Designing a nanobody against an Arabidopsis Gnk2-homologous domain

The target is a Gnk2-homologous domain of cysteine-rich repeat secretory protein 26 from Arabidopsis thaliana, and the binder is a 124-residue nanobody. All structures and binding outcomes here are computed, not measured.

Target sequence: YLNHQCNNTQGRYTHGSTFEKNLNQVLHNISNLDLRYGYAYVSNVVAYKVSKDPNIVFVLLQCRGDSFGSKCHSCLSTAVSGLRERCPGNRGATIWYDQCLLEISSVDS

Starting design: EVQLLESGGGEVQPGGSLRLSCAASGFTFSIVGMSWYRQAPGKQREWVSTITRGGRTMYAESVKGRFTISRDNAKNTLYLQMSSLRAEDTAVYYCATLQMVQVSDSSPTIRMYWGQGTLVTVKP

In silico complex, binder last:
């Protein structure tokens, strides 16, 4: 663990909300990626849907150059748990570890 | 059917510049992140740069300060402005995007889409 930042300007979500379901869906799908490039940036919006979803979630995972593949997966798992512990219910947050960073966001940027 | 078509590759001298383009179709370009990757002969494909849907940019350390990624959502086009080119930048450059997709009744999954690539050669 290096640092975290909870972005309170994006608001919060509650347990069981549509936002939480979308976030969990994206995180689950990223965990199934190969991650041999050590990078993922994706949203829960299916490519054929319009961009006006108020429950849209963006996730960014970036692993260090020496932490691709299985090390990136391990860091992702740790980062997901750390984000939920340190920024519970935040619609925007970033957490940094030695091997990766994980960012979630509800807005374009 | 997602389509990505790179262009603008060519032969340049060290220190030169090139601008790559990627024409995108078959999806809503403005709501996804777009990336450039490259593959040098005999090497693994590597991430070069990403631009988010909101315009925030990220770069691999090896290209930071020399390459600039940008997008024009009105033209469905991704760009990579390359400057101060070096011999080690010689590679096939690929346009790419990660997207959540849904096929019929299945749950959405993440797919990586690639273009065919455009060759950049920096003469020694």
């Amino acid at each position: 663990y290096l640092n975290h930042q909870c972005n309170n300007t994006q608001g919060r979500y509650t347990h069981g909300s549509t936002f939480e379901k979308n976030l969990n869906q994206v995180l689950h799908n990223i965990s199934n990626l190969d991650l041999r490039y050590g990078y993922a940036y994706v949203s829960n919006v299916v490519a054929y849907k319009v961009s006006k979803d108020p429950n849209i979630v963006f996730v960014l995972l970036q692993c260090r150059g020496d932490s691709f593949g299985s090390k990136c997966h391990s860091c992702l798992s740790t980062a997901v748990s750390g984000l939920r512990e340190r920024c519970p219910g935040n619609r925007g947050a970033t957490i940094w570890y030695d091997q990766c960073l994980l960012e979630i966001s509800s807005v374009d940027s | 059917e997602v389509q990505l078509l790179e262009s603008g590759g060519g032969e340049v001298q060290p220190g030169g510049s090139l601008r790559l383009s990627c024409a995108a179709s078959g999806f809503t370009f403005s709501i996804v992140g777009m990336s450039w990757y490259r593959q040098a002969p005999g090497k693994q494909r590597e991430w070069v740069s990403t631009i988010t849907r909101g315009g925030r940019t990220m770069y691999a350390e090896s290209v930071k300060g020399r390459f600039t990624i940008s997008r024009d959502n009105a033209k469905n086009t991704l760009y990579l402005q390359m400057s101060s080119l070096r011999a080690e930048d010689t590679a096939v450059y690929y346009c790419a995007t990660l997207q959540m997709v849904q096929v019929s009744d299945s749950s959405p999954t993440i797919r990586m889409y690639w273009g065919q690539g455009t060759l950049v050669t920096v003469k020694p």

Residues are numbered sequentially along each chain, not by an antibody scheme. The starting design meets the target with its three binding loops (CDRs) and part of its framework. In CDR3, I110 lies against target N29, I30, L33 and V42, where a helix meets a strand, while L98, M100 and P108 make contacts nearby. CDR2 covers the target's strands, with R53 and R56 forming salt bridges to target D108 and E103, respectively. In CDR1, I31 touches target S51. Framework Y37, R45 and W114 gather around the target's own Y37, and framework W47 rests on target Y39.

Each variant is compared with the reference, the best design so far, which at first is the starting design. Every change is made in the binder.

1. Is T28I good or bad for binding? Prediction: Good. In CDR1, T28 only grazes target A47. I28 makes a backbone-to-backbone hydrogen bond with that residue and lies along target Y48, K49 and V50 in the same loop. Binder V32, Q99 and Q102 also gain contacts with this loop. The larger, nonpolar side chain probably helps seat the loop so that the backbones can pair. T28I is carried forward.

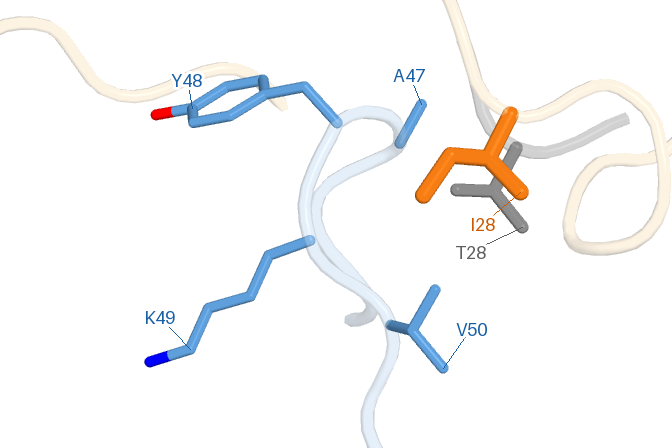
T28I beside target A47, Y48, K49 and V50, with the old side chain gray, the new one orange and target residues blue. Dashes in these pictures mark polar contacts in a single prediction; the discussion ignores those that don't recur across predictions.

2. Does M100N+I110N improve the fit to the target? Prediction: No, binding becomes far worse. In the reference, these CDR3 residues cover target N44 and V46 (M100) and target N29, I30, L33 and V42 (I110). The variant cannot be placed reliably, so its contacts are unknown. Small polar amides are likely poor partners for this largely nonpolar surface, though the two effects cannot be separated. The reference stands.

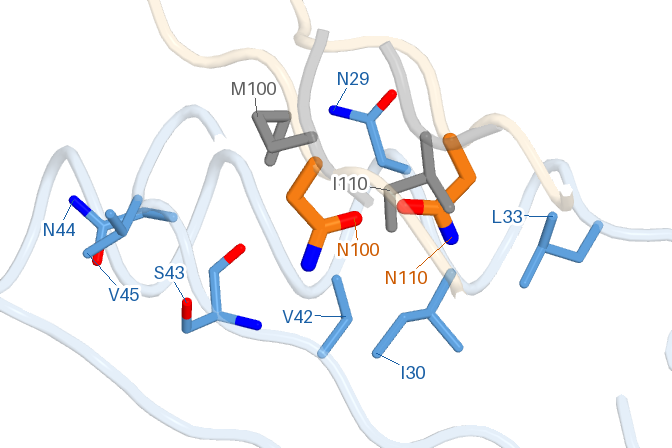
M100N+I110N laid onto the earlier design's pose, near target N29, I30, L33, V42 and N44.

3. Does I31L+Q102E lose or gain affinity relative to the reference? Prediction: It gains affinity. In CDR1, I31 touches target A47, while L31 reaches target V45 as well. In CDR3, E102 keeps the backbone hydrogen bond that Q102 makes to target Y48, and adds contact with target V46 and a salt bridge to target K49. Wider nonpolar contact, charge pairing or both may explain the gain. Both changes are kept.

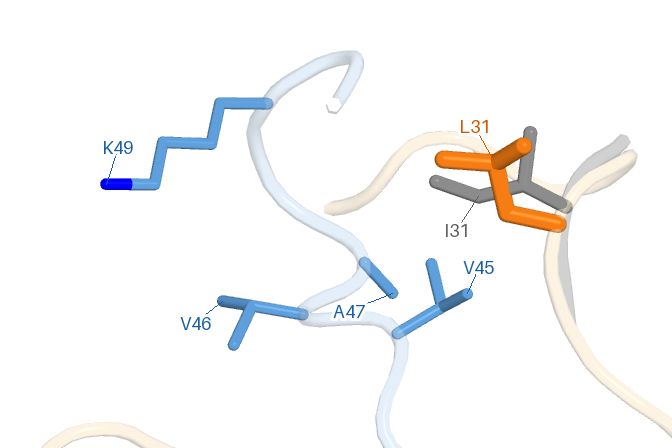
I31L with target V45, V46, A47 and K49.

4. Is binding worse or better with F27Y? Prediction: Better. This CDR1 residue rests against target A47 as either phenylalanine or tyrosine. The change keeps the aromatic ring and adds a hydroxyl, but no new hydrogen bond to the target appears, so the contacts do not explain the gain. F27Y joins the reference.

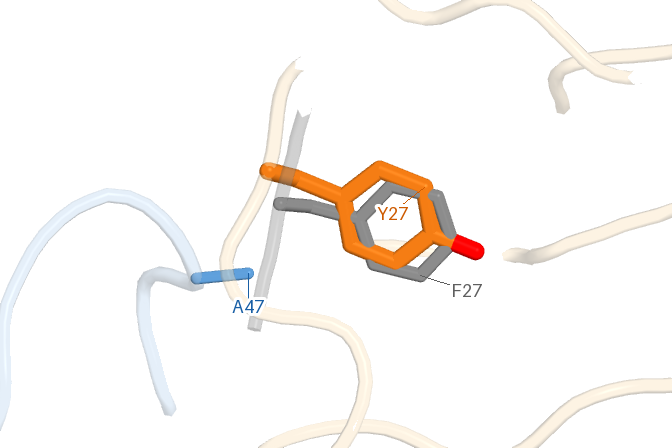
F27Y next to target A47.

5. Good or bad for binding: R53W+T109N? Prediction: Bad, by a large margin. In CDR2, W53 still touches target F58 and D108 but lacks the backbone hydrogen bond from R53 to the latter. It also removes a positive charge beside that acidic residue. In CDR3, T109 hydrogen-bonds to target N29, which N109 hardly reaches, and binder I110 loses its backbone bond there too. Weaker polar pairing at either site could be responsible. Neither change is kept.

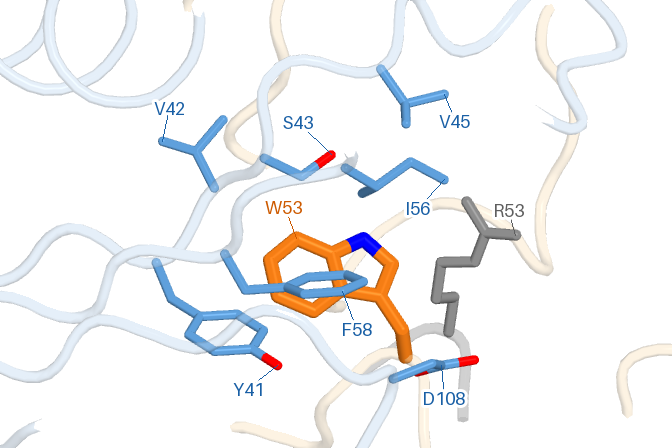
R53W among target residues including Y41, I56, F58 and D108.

6. Does I28T+I110L improve complementarity at the interface? Prediction: No, binding worsens greatly. T28 still hydrogen-bonds to the backbone of target A47 but gives up the packing of I28 against target A47, Y48 and K49. L110 makes the same contacts as I110, although neighboring T109 loses its hydrogen bond to target N29. The lost loop packing is a plausible cause, in line with variant 1, but I110L may contribute. The reference is unchanged.

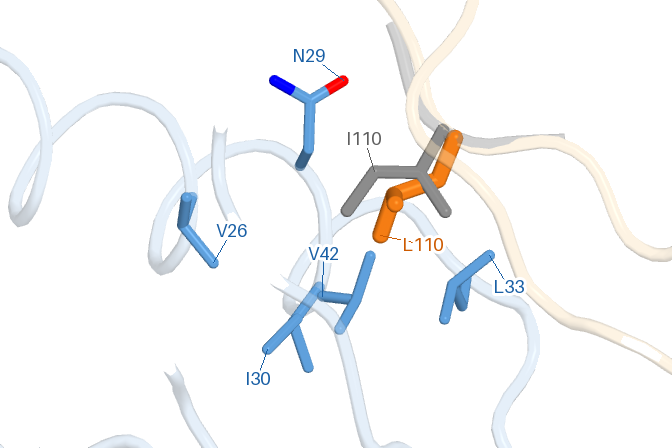
I110L facing target V26, N29, I30, L33 and V42.

7. Is affinity lost or gained with P108T+I110L? Prediction: It is gained. In CDR3, P108 leans on target Q25 and bonds to target N29 through its backbone. T108 hydrogen-bonds to both helix residues, whose amides should suit its hydroxyl. L110 covers the same target residues as I110, though positions 109 and 110 lose their hydrogen bonds to target N29. Binder M100 gains contact with target N29, and binder E102 a backbone bond to target Y48. The pair is carried forward.

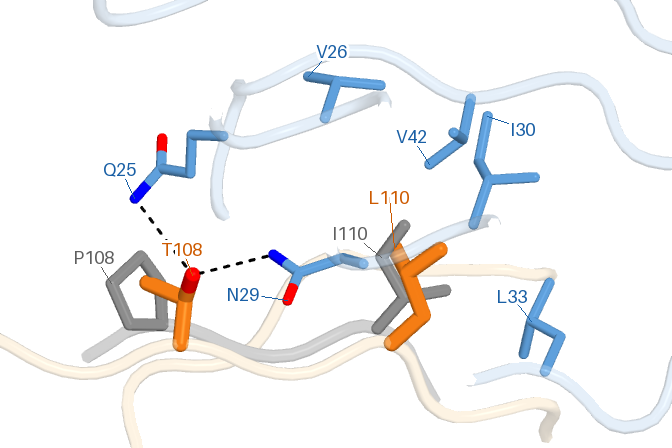
P108T+I110L with target Q25, N29, I30, L33 and V42.

8. Is binding to the target worse or better with R53N+L110M? Prediction: Worse. The shorter, neutral N53 keeps arginine's contacts with target D108 but no longer reaches target F58. M110 trades leucine's contact with target I30 for one with target V26, and binder M100 loses touch with target N29. Reduced packing at either site may account for the result. Both changes are dropped.

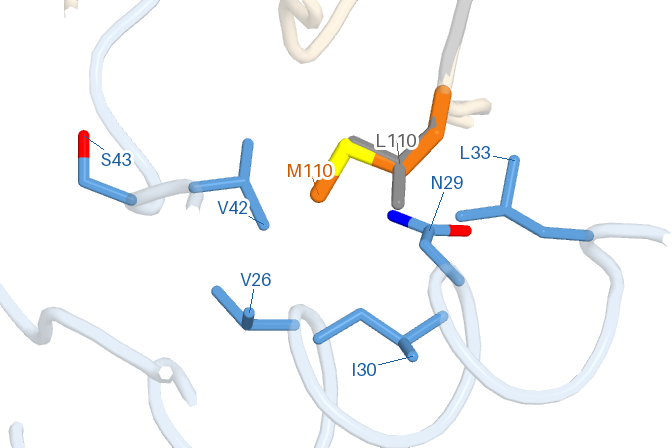
L110M beside target V26, N29, I30, L33 and V42.

9. Is Q99L good or bad for binding? Prediction: Very bad. In CDR3, Q99 only brushes target A47, whereas L99 settles against it and binder V101 gains contact with target Y48. Between them, however, M100 loses its contacts with target Q25 and N44. The new nonpolar contact may draw CDR3 toward the target loop at its neighbor's expense. The reference keeps Q99.

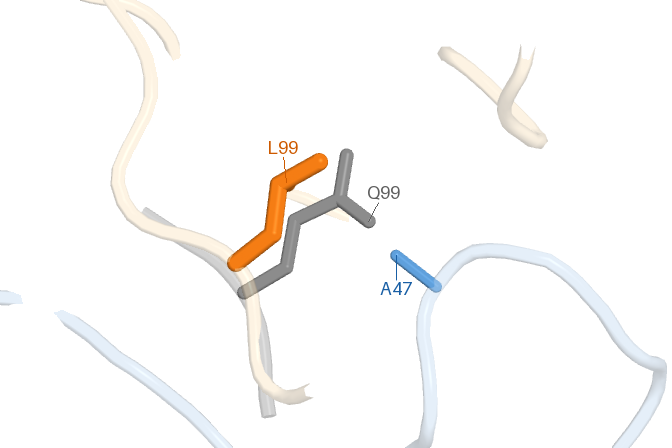
Q99L next to target A47.

10. Does M58W+T108H make the interface more complementary? Prediction: No, binding worsens. In CDR2, M58 lies on target Y41 and L60. W58 exchanges the first of these for target Y39, which loses its hydrogen bond with binder T50. H108 bonds to target Q25 but, unlike T108, not to target N29. Either bulky ring may disturb hydrogen bonds that a smaller residue allows. Neither change is adopted.

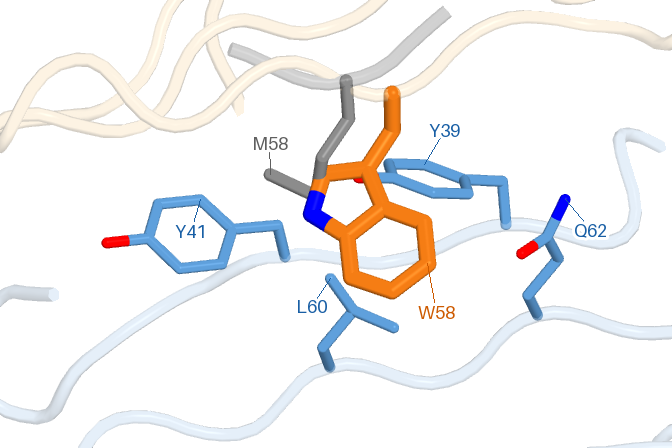
M58W with target Y39, Y41, L60 and Q62.

11. Does the L31G variant lose or gain affinity? Prediction: It loses a great deal. L31 covers target V45 and A47, while glycine, with no side chain, makes no lasting contact. Target A47 also loses its contact with binder Y27 and its backbone bond with binder I28. This suggests that leucine both covers a nonpolar spot and steadies the rest of CDR1. L31 stays.

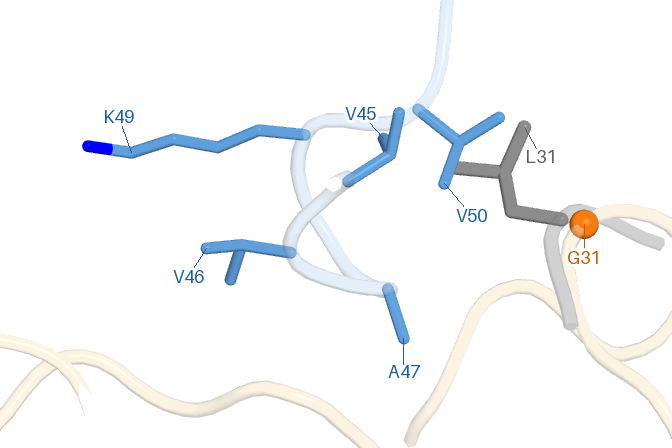
L31G beside target V45, V46, A47, K49 and V50.

12. Is binding worse or better with L31E+R53A? Prediction: Far worse. E31 makes no stable contact where leucine meets target V45 and A47, a surface with little to offer a charge. A53 retains the backbone bond to target D108 but loses arginine's packing against target F58 and D108. Binder Y27 and I28 also stop packing against target A47. Both changes plausibly matter, and neither is kept.

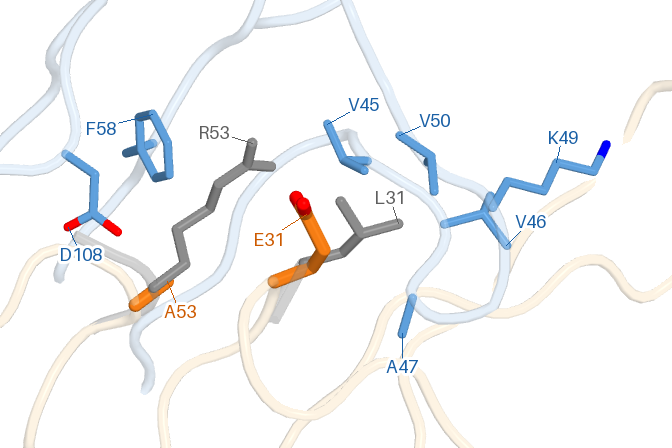
L31E+R53A with target residues including V45, A47, F58 and D108.

13. Good or bad for binding: L98V+L110V? Prediction: Very bad. In CDR3, L98 spans target L33, A40 and V42, of which V98 reaches only the last. V110 keeps most of leucine's partners but loses target I30. Both positions remain hydrophobic, so the likely problem is shape: valine is shorter and branches closer to the backbone. The reference keeps both leucines.

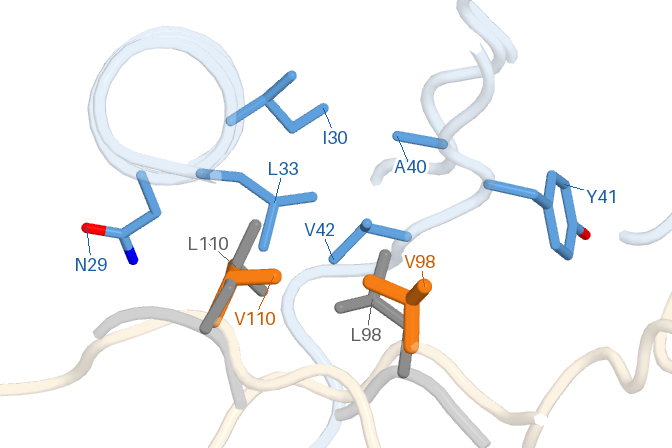
L98V+L110V facing target N29, I30, L33, A40 and V42.

14. Does G54H improve the fit to the target? Prediction: No, binding is much worse. In CDR2, the backbone of G54 hydrogen-bonds to target D108, which H54 scarcely touches. Binder R53 and R56 also lose their packing against target D108 and S109, respectively. Glycine may permit a close approach or a backbone shape that histidine cannot match. G54 stays.

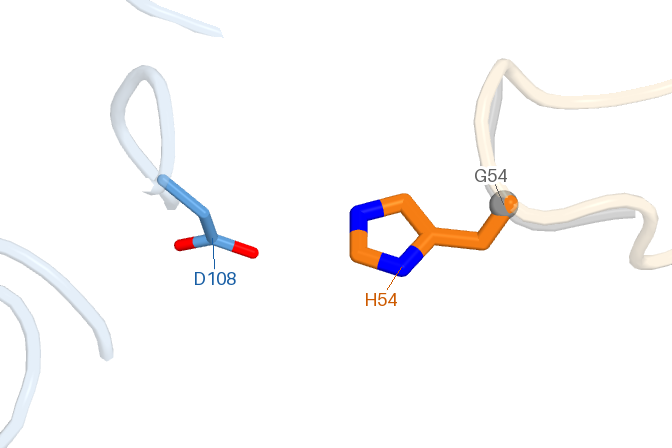
G54H near target D108, with the old binder laid onto the new pose.

15. Relative to the reference, does T52I lose or gain affinity? Prediction: It loses affinity. In CDR2, T52 rests on target Y41 and hydrogen-bonds to target D108. I52 keeps the packing but not the bond, presumably for lack of a hydroxyl. Farther away, binder L98 loses contact with target V42, and binder M100 with target Q25 and N44, so the cost may not be purely local. The change is dropped.

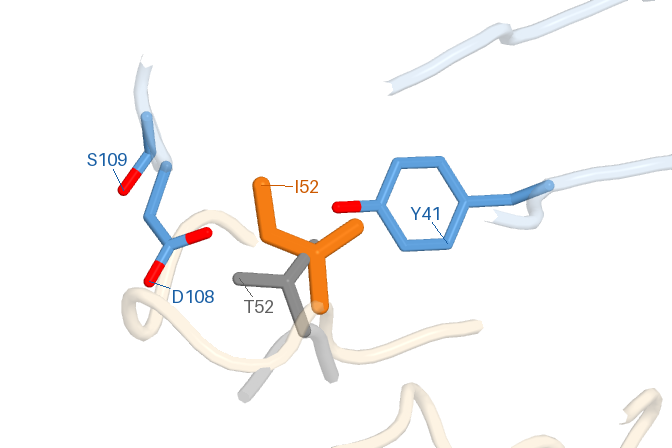
T52I with target Y41, D108 and S109.

16. Is binding to the target worse or better with T108P? Prediction: Far worse. Proline touches target Q25 and keeps a backbone bond to target N29, whereas threonine hydrogen-bonds to both. Binder L110 gains a backbone bond to target N29, but binder M100 loses target Q25 and N44. Reversing this change alone shows that T108 matters when L110 is present, probably because it can donate hydrogen bonds and proline cannot. T108 stays.

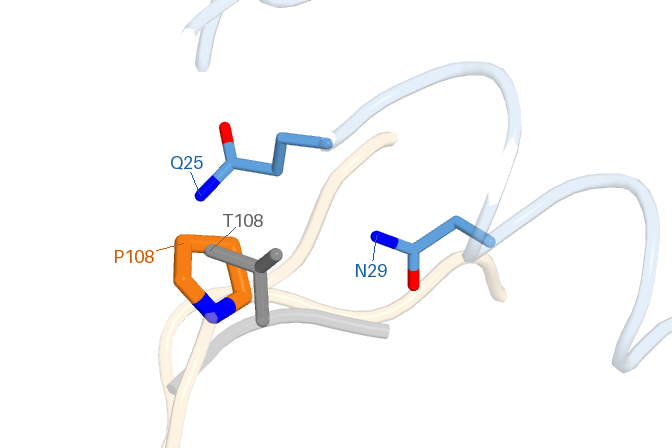
T108P beside target Q25 and N29.

17. Is M34I+Q99L good or bad for binding? Prediction: Bad, by a wide margin. Position 34 in CDR1 has no persistent target contact with either side chain. L99 again turns a glancing touch on target A47 into packing, while binder M100 loses target Q25 and N44, and binder V32 loses target A47. Q99L alone fares similarly in variant 9, so M34I offers no rescue, and its own effect is unclear. The reference stands.

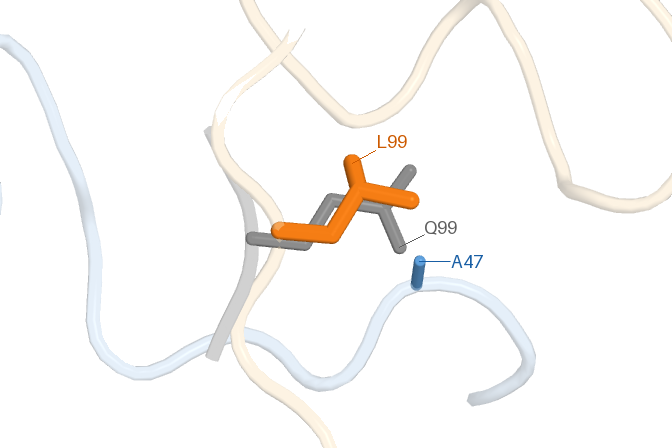
Q99L with target A47.

18. Does R56G+L110F improve complementarity at the interface? Prediction: No, binding is about the same. In CDR2, G56 gives up arginine's salt bridge to target E103 and most of its contact with target S109. Compared with leucine, F110 adds target V26 and S43 but loses target L33. The larger ring may offset a loss at position 56, or both changes may matter little. Neither is carried forward.

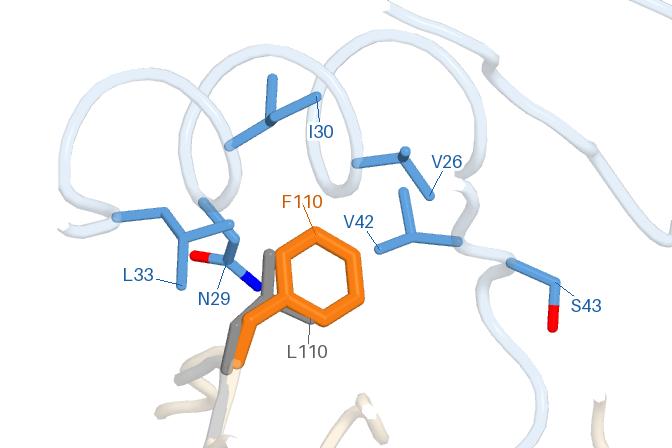
L110F among target V26, N29, I30, L33, V42 and S43.

The best design overall is variant 7, which carries F27Y+T28I+I31L+Q102E+P108T+I110L. It is predicted to bind far better than the starting design, and its interface is modelled with confidence.

Final design: EVQLLESGGGEVQPGGSLRLSCAASGYIFSLVGMSWYRQAPGKQREWVSTITRGGRTMYAESVKGRFTISRDNAKNTLYLQMSSLRAEDTAVYYCATLQMVEVSDSSTTLRMYWGQGTLVTVKP

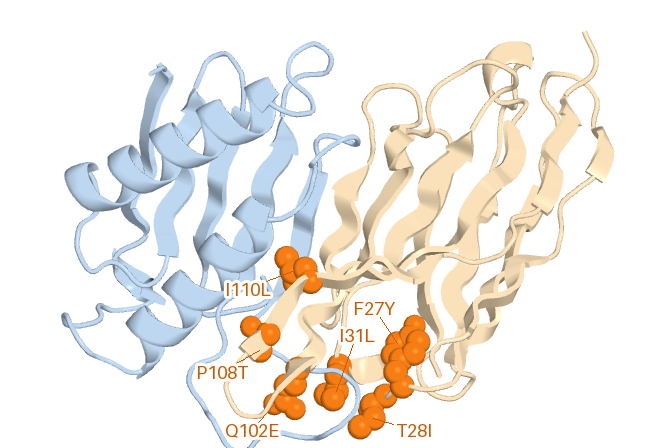
The whole final complex, with the target pale blue, the binder pale orange and the side chains that differ from the start as orange spheres.

Along the target loop from V45 to K49, the predictions favor sizeable nonpolar side chains in CDR1, namely I28 and L31, with tyrosine preferred to phenylalanine at binder position 27. An acidic residue at binder position 102 complements target K49, although its benefit is seen only together with I31L.

Where the target's helix meets its strand, around I30, L33, A40 and V42, the predictions favor hydrophobic side chains with enough reach, such as leucine at binder positions 98 and 110. Position 110 never changes alone, so its ideal residue is uncertain. The helix's polar Q25 and N29 suit a small hydrogen-bonding partner, binder T108. Around target D108 and F58, the favored CDR2 arrangement is a hydroxyl at 52, arginine at 53 and glycine at 54. The framework contacts with target Y37 and Y39 persist but are untested.

The predictions argue against shrinking the hydrophobic anchors or making them polar, and against adding bulk at binder position 54. They also warn against nonpolar changes such as T52I and Q99L, which keep or add local packing while a hydrogen bond or the contacts of binder M100 are lost.